Engineer: The target is the alpha subunit of transcription initiation factor IIE from Halostagnicola, possibly just one domain: MSTASHDRAVPEQAFSGVSELESSKAKLVYLALLVTEEATTTELQRMLDLPKLTLLPILTSLVHQDLAQCTEDGYACQ

The starting nanobody is: QVQLQESGGGLVQAGGSLRLSCAASGNIDSVLFWGWYRQAPGKEREFVAAIDDDGSTNYADSVKGRFTISRDNAKNTVYLQMNSLKPEDTAVYYCASLDFLYWGQGTQVTVSS

Co-folded model of the target and the binder:
Amino acid sequence: MSTASHDRAVPEQAFSGVSELESSKAKLVYLALLVTEEATTTELQRMLDLPKLTLLPILTSLVHQDLAQCTEDGYACQ
Amino acid sequence: QVQLQESGGGLVQAGGSLRLSCAASGNIDSVLFWGWYRQAPGKEREFVAAIDDDGSTNYADSVKGRFTISRDNAKNTVYLQMNSLKPEDTAVYYCASLDFLYWGQGTQVTVSS
């Protein structure tokens, strides 16, 4: 088994079906969550070198799209 | 728990202006990061603007120079001043508490040509 907590591979259809260019940072954030399985906002800031004013709106959008979920301490890939 | 309520939407002609407001109730000291989003029919909800507790801002490229986000901490309220409106700005606008992922109910903005 390649992943412990997530059956879904990269959600290429979700990103390619919407737009190929508008979500470059959103793809990076989502991929970071796939790799870490769960990360705090601070961990994501450090990994991706993004300020909170850029990162938080992306995370909020990913949660709204059911690509991520809010956890007690951070965010997880859904 | 924070509850968010938007106001200020409506019908406006292209080139016009509107000011949206969103007030939080509950613990008024808890909203550190505000956001505005919008959703046009048949499209995904998209980011518009964000503001932090010290007044720093971030805007979507499509609205830079036309929209201004601001806040009034005494009223626990966030605003979106929308100038030079275009038909492409037609959408339901949502405020959000980015820390807690609460959304308002949305307010319709319709820009006619």

Where do they meet?

Analyst: Mainly along a target helix bearing Lys52, Leu53, Leu56, Pro57, Thr60 and His64, with Cys70 on a nearby strand. The binder uses all three CDR loops, plus framework residues Tyr37, Arg45, Phe47 and Trp103. Numbering is sequential, not by an antibody scheme. All structures and outcomes here are computed predictions, unconfirmed by experiment.

Engineer: The first trial is L98Y. In CDR3, Leu98 rests on target Leu56, Pro57 and Thr60. What happens?

Analyst: Predicted binding is greatly reduced, and no reliable pose emerges. The aromatic ring may be too bulky against the helix.

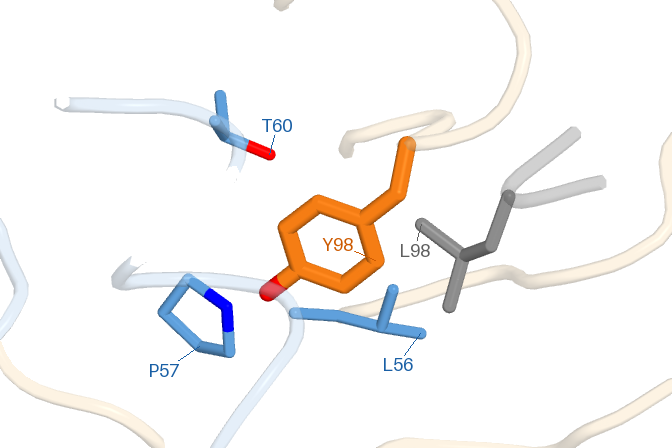
L98Y, with the old side chain gray, the new one orange, and target Leu56, Pro57 and Thr60 blue. In every panel, a dashed line is a polar contact in that particular model; the description keeps to bonds found in a majority of the models.

Engineer: What about L98M with I51V, in CDR2, where Ile51 grazes target Leu53?

Analyst: The pair is expected to hurt badly. The binder's placement becomes uncertain, and although both substitutions are conservative, either could be responsible.

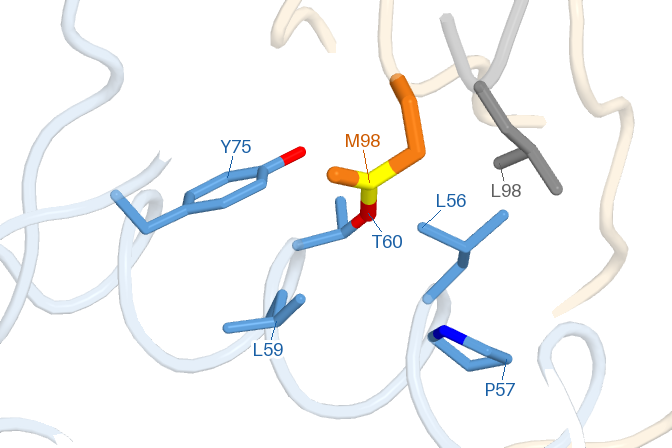
L98M beside target Leu56, Pro57 and Thr60.

Engineer: Binder Ala50 lightly touches target Leu53 and Pro57. How does A50D fare?

Analyst: It is predicted to weaken binding sharply, with no dependable pose. Burying a charge beside two nonpolar residues is probably costly.

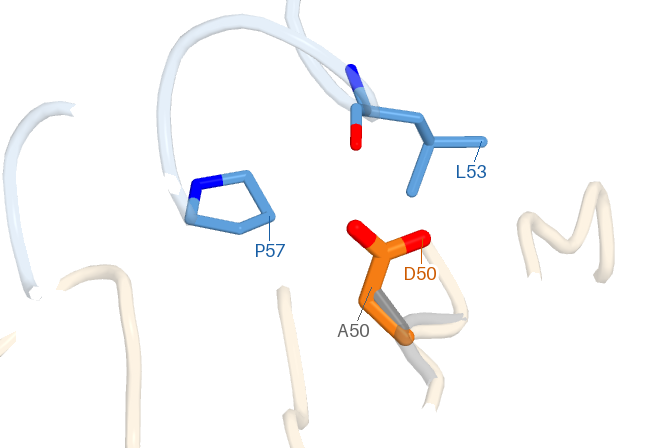
A50D laid onto the earlier pose, near target Leu53 and Pro57.

Engineer: And S56N, where CDR2's Ser56 just brushes target Leu53?

Analyst: Predicted binding is improved, so this becomes the current lead. Asn56 touches that leucine just as lightly, so the contacts don't explain the gain.

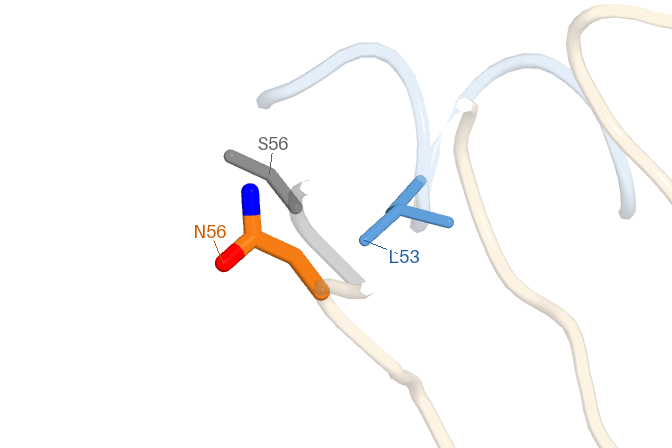
S56N beside target Leu53.

Engineer: CDR3's Leu101 lies against target Thr60 and Cys70. What does L101P do?

Analyst: It is expected to hurt considerably, and the complex cannot be modelled with confidence. Proline restricts the backbone, which may distort the loop in this sequence.

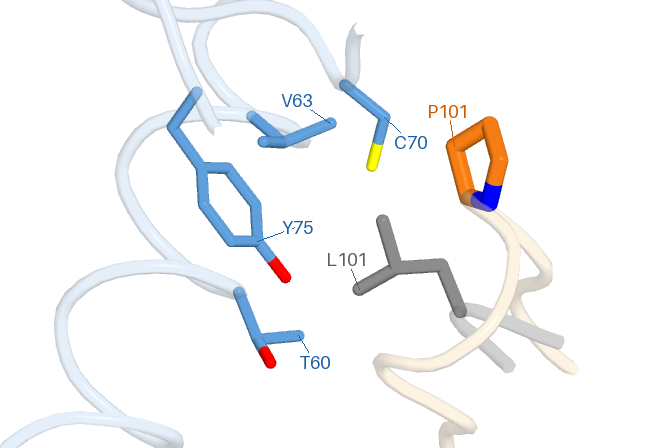
L101P with target Thr60, Val63, Cys70 and Tyr75.

Engineer: Suppose I51R, at the edge of target Leu53, comes with L98A, which replaces the leucine on the helix.

Analyst: Predicted binding falls far below the current lead's, with no clear pose. Alanine could leave a cavity, though the arginine might also disturb CDR2.

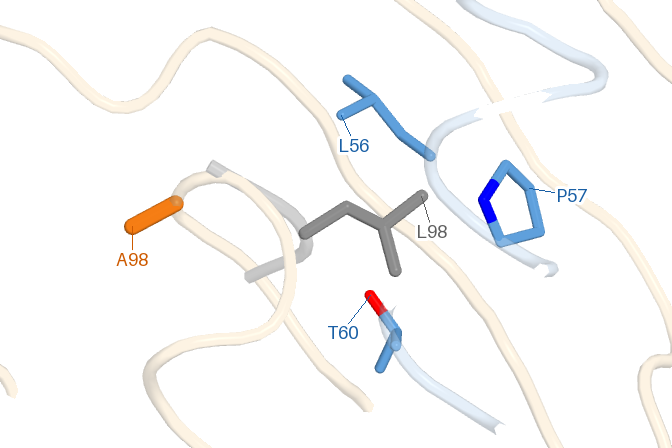
L98A laid onto the earlier pose, with target Leu56, Pro57 and Thr60.

Engineer: How does A50D, by target Leu53 and Pro57, behave now that the binder carries Asn56?

Analyst: Again, predicted binding is greatly reduced and the placement is uncertain. The charge presumably faces the same nonpolar surroundings.

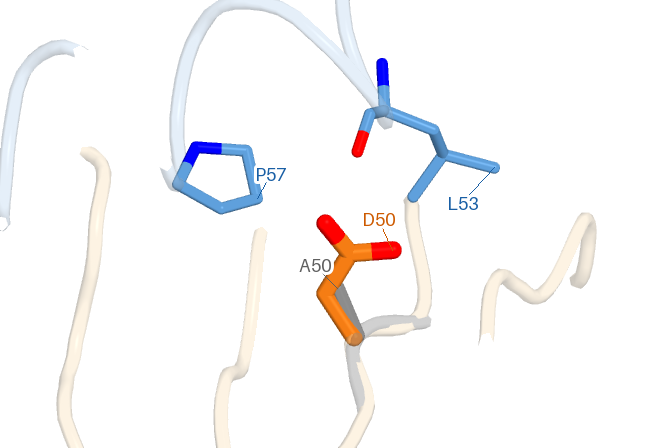
A50D overlaid on the earlier pose, beside target Leu53 and Pro57.

Engineer: Next is F33M with T57Y. CDR1's Phe33 contacts target Lys52, Leu53 and Leu56, while binder Thr57 skims target Leu53.

Analyst: Together they are predicted to weaken binding severely, leaving no trustworthy pose. Losing the ring at 33 is a plausible cause, but T57Y could contribute.

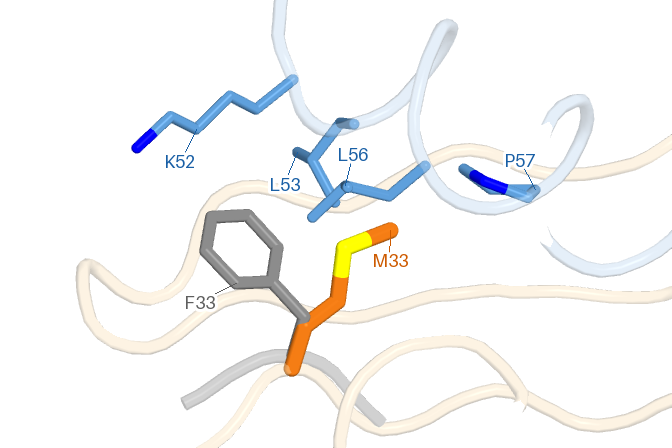
F33M laid onto the earlier pose, with target Lys52, Leu53 and Leu56.

Engineer: And F33Y alone, against those same three target residues?

Analyst: That is expected to help, and it joins S56N in the current lead. Tyr33 keeps all three contacts, probably because the ring remains. Binder Glu46 also comes near target Glu22, a like-charge pairing that hardly explains an improvement.

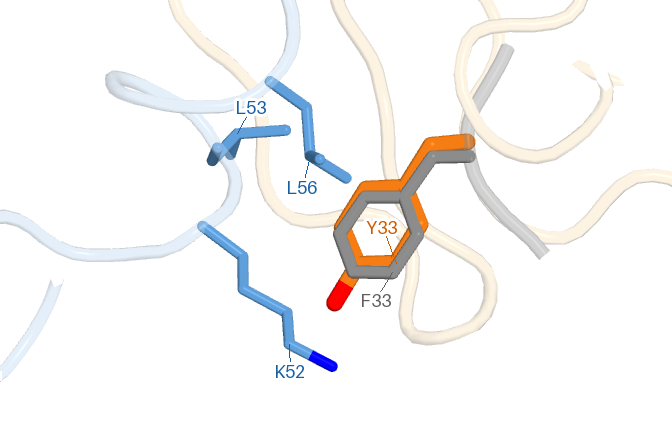
F33Y against target Lys52, Leu53 and Leu56.

Engineer: What if Y33M replaces that tyrosine, while L98I alters the contact with target Leu56, Pro57 and Thr60?

Analyst: Predicted binding is much reduced. Met33 trades target Lys52 for Pro57, and binder Ile98 and Tyr37 both lose their packing on target Thr60. The missing ring or isoleucine's different branching may spoil the fit.

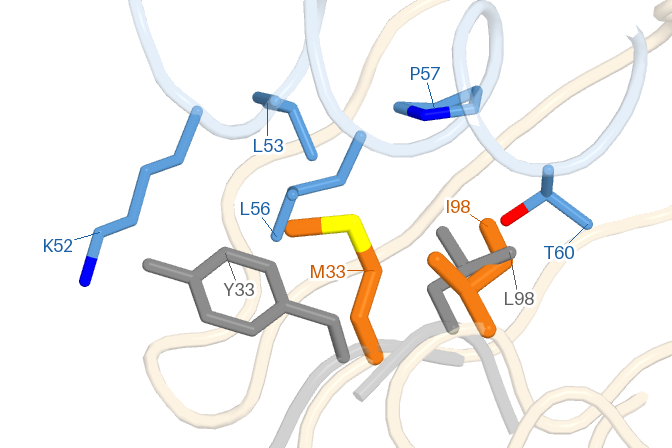
Y33M and L98I with target Lys52, Leu53, Leu56, Pro57 and Thr60.

Engineer: How about L98W alone, at that leucine's place on the helix?

Analyst: A large loss of binding is predicted, without a reliable pose. Tryptophan is probably too big there.

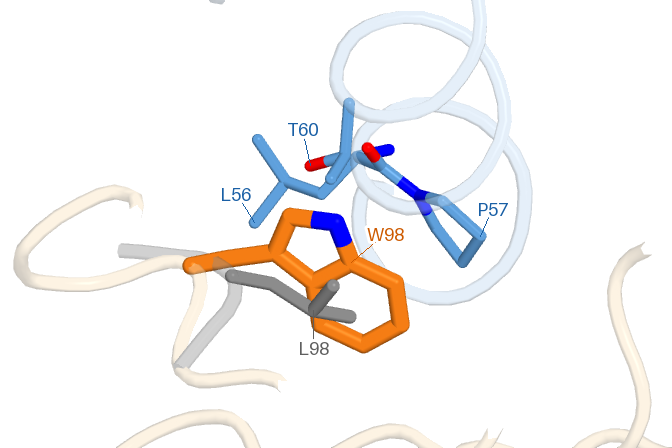
L98W laid onto the earlier pose, facing target Leu56, Pro57 and Thr60.

Engineer: Now L98Y comes with A50I, replacing the alanine that grazes target Leu53 and Pro57.

Analyst: The combination is expected to hurt greatly. Ile50 packs against both residues, and Tyr98 keeps leucine's partners. However, binder Leu101 loses target Thr60 and binder Trp103 loses target His64. The added bulk may shift the binder, outweighing any relief as the two glutamates separate.

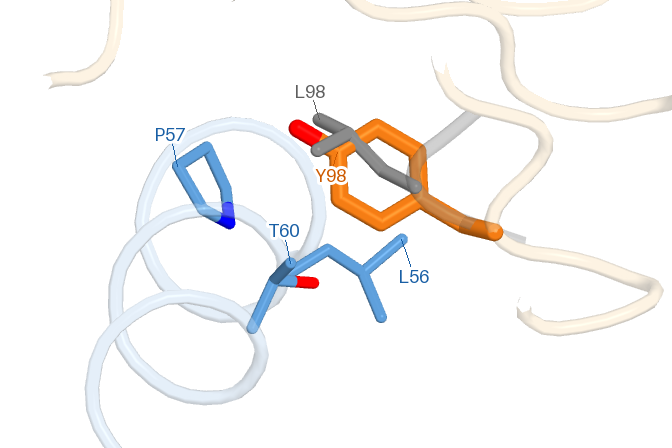
L98Y against target Leu56, Pro57 and Thr60.

Engineer: And A50R, at the same spot by target Leu53 and Pro57?

Analyst: Predicted binding drops steeply, and no pose is convincing. Both charges fare poorly here, suggesting a tight, nonpolar space.

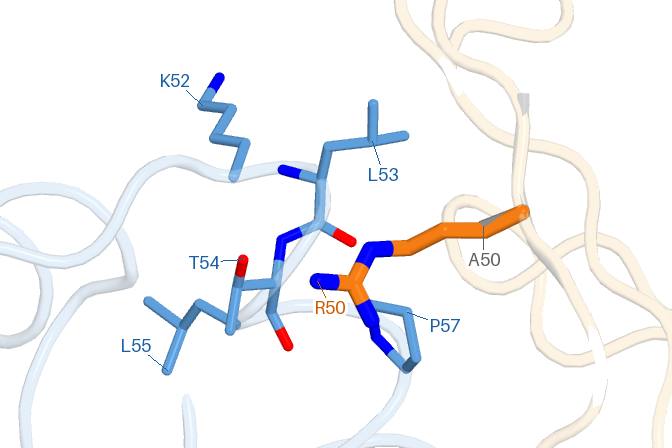
A50R laid onto the earlier pose, near target Leu53, Thr54 and Pro57.

Engineer: Take Y33H with L101P. The tyrosine touches target Lys52, Leu53 and Leu56, and the leucine touches target Thr60 and Cys70.

Analyst: They are predicted to strengthen binding, and both enter the current lead. His33 and Pro101 keep those contacts. Binder Asp52 now packs against target Leu53, and binder Asp61 hydrogen-bonds to target Ser19 and, through its backbone, to target Glu22. Binder Glu46 is no longer close to that glutamate.

The binder may settle slightly differently. L101P was expected to hurt alongside Phe33, so its effect may depend on context, and neither substitution can take sole credit.

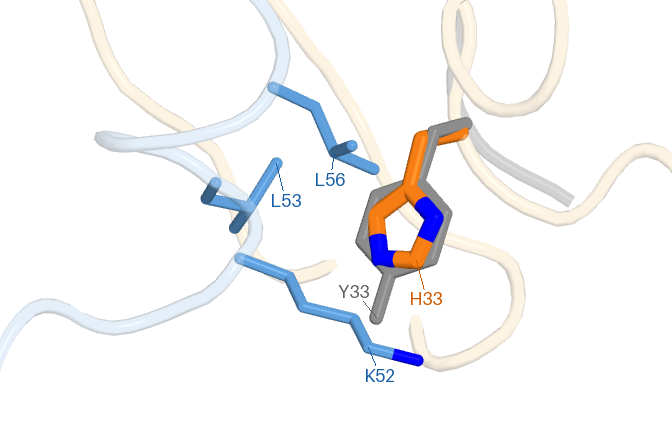
Y33H, with the old binder laid onto the new pose, by target Lys52, Leu53 and Leu56.

Engineer: What of D52N with N58G? Both original residues lean on target Leu53, and Asn58 hydrogen-bonds to its backbone.

Analyst: Predicted binding is sharply reduced, with no secure placement. Glycine cannot supply a side-chain hydrogen bond, a likely cost, though D52N may matter too.

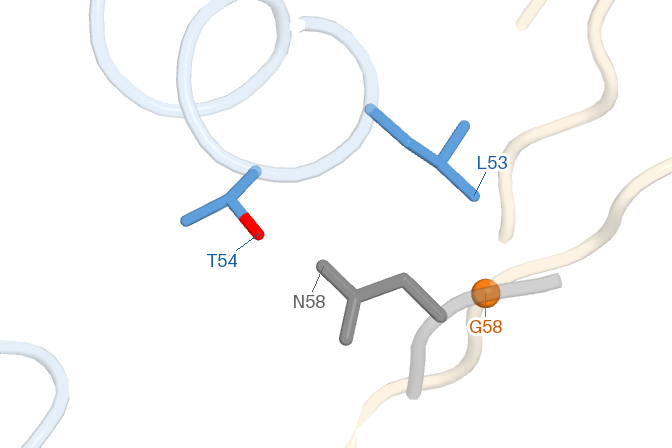
N58G near target Leu53 and Thr54.

Engineer: CDR3's Phe100 has no consistent target contact. What does F100R change?

Analyst: Predicted binding is essentially unchanged, so the current lead keeps Phe100. Arg100 contacts target Cys70 and hydrogen-bonds to the backbone of target Thr71, while binder Asp99's backbone bonds to target Tyr75. The cost of desolvating and ordering arginine may offset these gains.

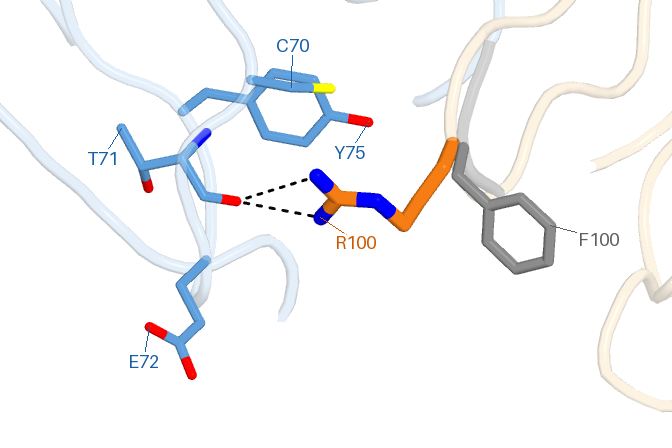
F100R with target Cys70, Thr71, Glu72 and Tyr75.

Engineer: In the current lead, Leu98 sits on target Pro57 and Thr60. How does L98N do?

Analyst: It is predicted to weaken binding greatly, and no reliable pose results. Asparagine is near leucine's size but polar, suggesting that hydrophobicity matters here too.

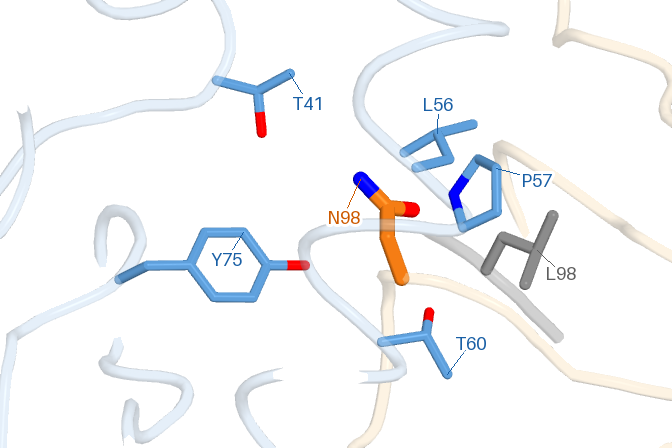
L98N near target Leu56, Pro57 and Thr60.

Engineer: And D52N with D99H? Asp52 rests on target Leu53, while Asp99 only brushes target Leu56 and Tyr75.

Analyst: These are expected to hurt badly, leaving the pose uncertain. Both pairs containing D52N fare poorly, hinting that the aspartate matters, but no trial isolates it.

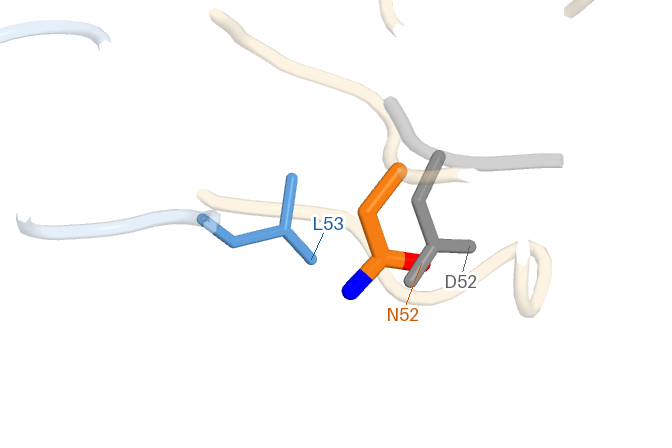
D52N laid onto the earlier pose, beside target Leu53.

Engineer: Which design is best overall?

Analyst: The one carrying F33H, S56N and L101P relative to the start, with a confidently modelled interface and greatly improved predicted binding: QVQLQESGGGLVQAGGSLRLSCAASGNIDSVLHWGWYRQAPGKEREFVAAIDDDGNTNYADSVKGRFTISRDNAKNTVYLQMNSLKPEDTAVYYCASLDFPYWGQGTQVTVSS

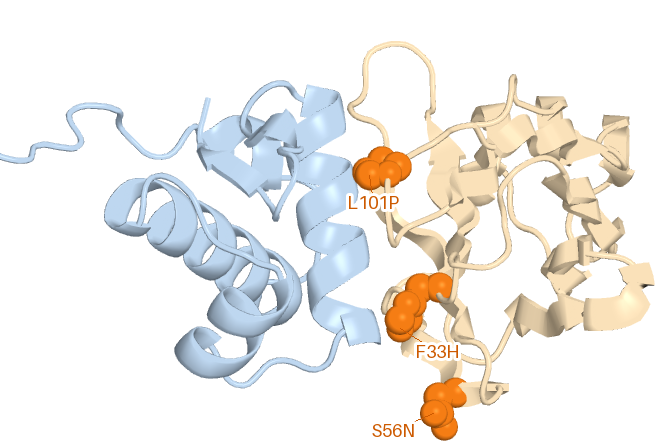
The final complex, with the target pale blue, the binder pale orange and the changed side chains as orange spheres.

Engineer: So what does this target want from a binder?

Analyst: The predictions favor a close, largely nonpolar fit along its helix. Binder Leu98 is the clearest preference, since every variant replacing it has much weaker predicted binding. Position 33 appears to suit a ring against target Lys52, Leu53 and Leu56, with the best result from histidine paired with Pro101. In CDR2, they favor a small Ala50, asparagine at 56, and keeping Asp52 and Asn58 against target Leu53.

In the framework, Tyr37 and Phe47 cover target Pro57, Arg45 and Trp103 meet target His64, and Asp61 bonds to target Ser19, though no substitution tests them. The predictions argue against charge at binder position 50, bulky or polar side chains at 98, and assuming that extra contacts mean stronger binding.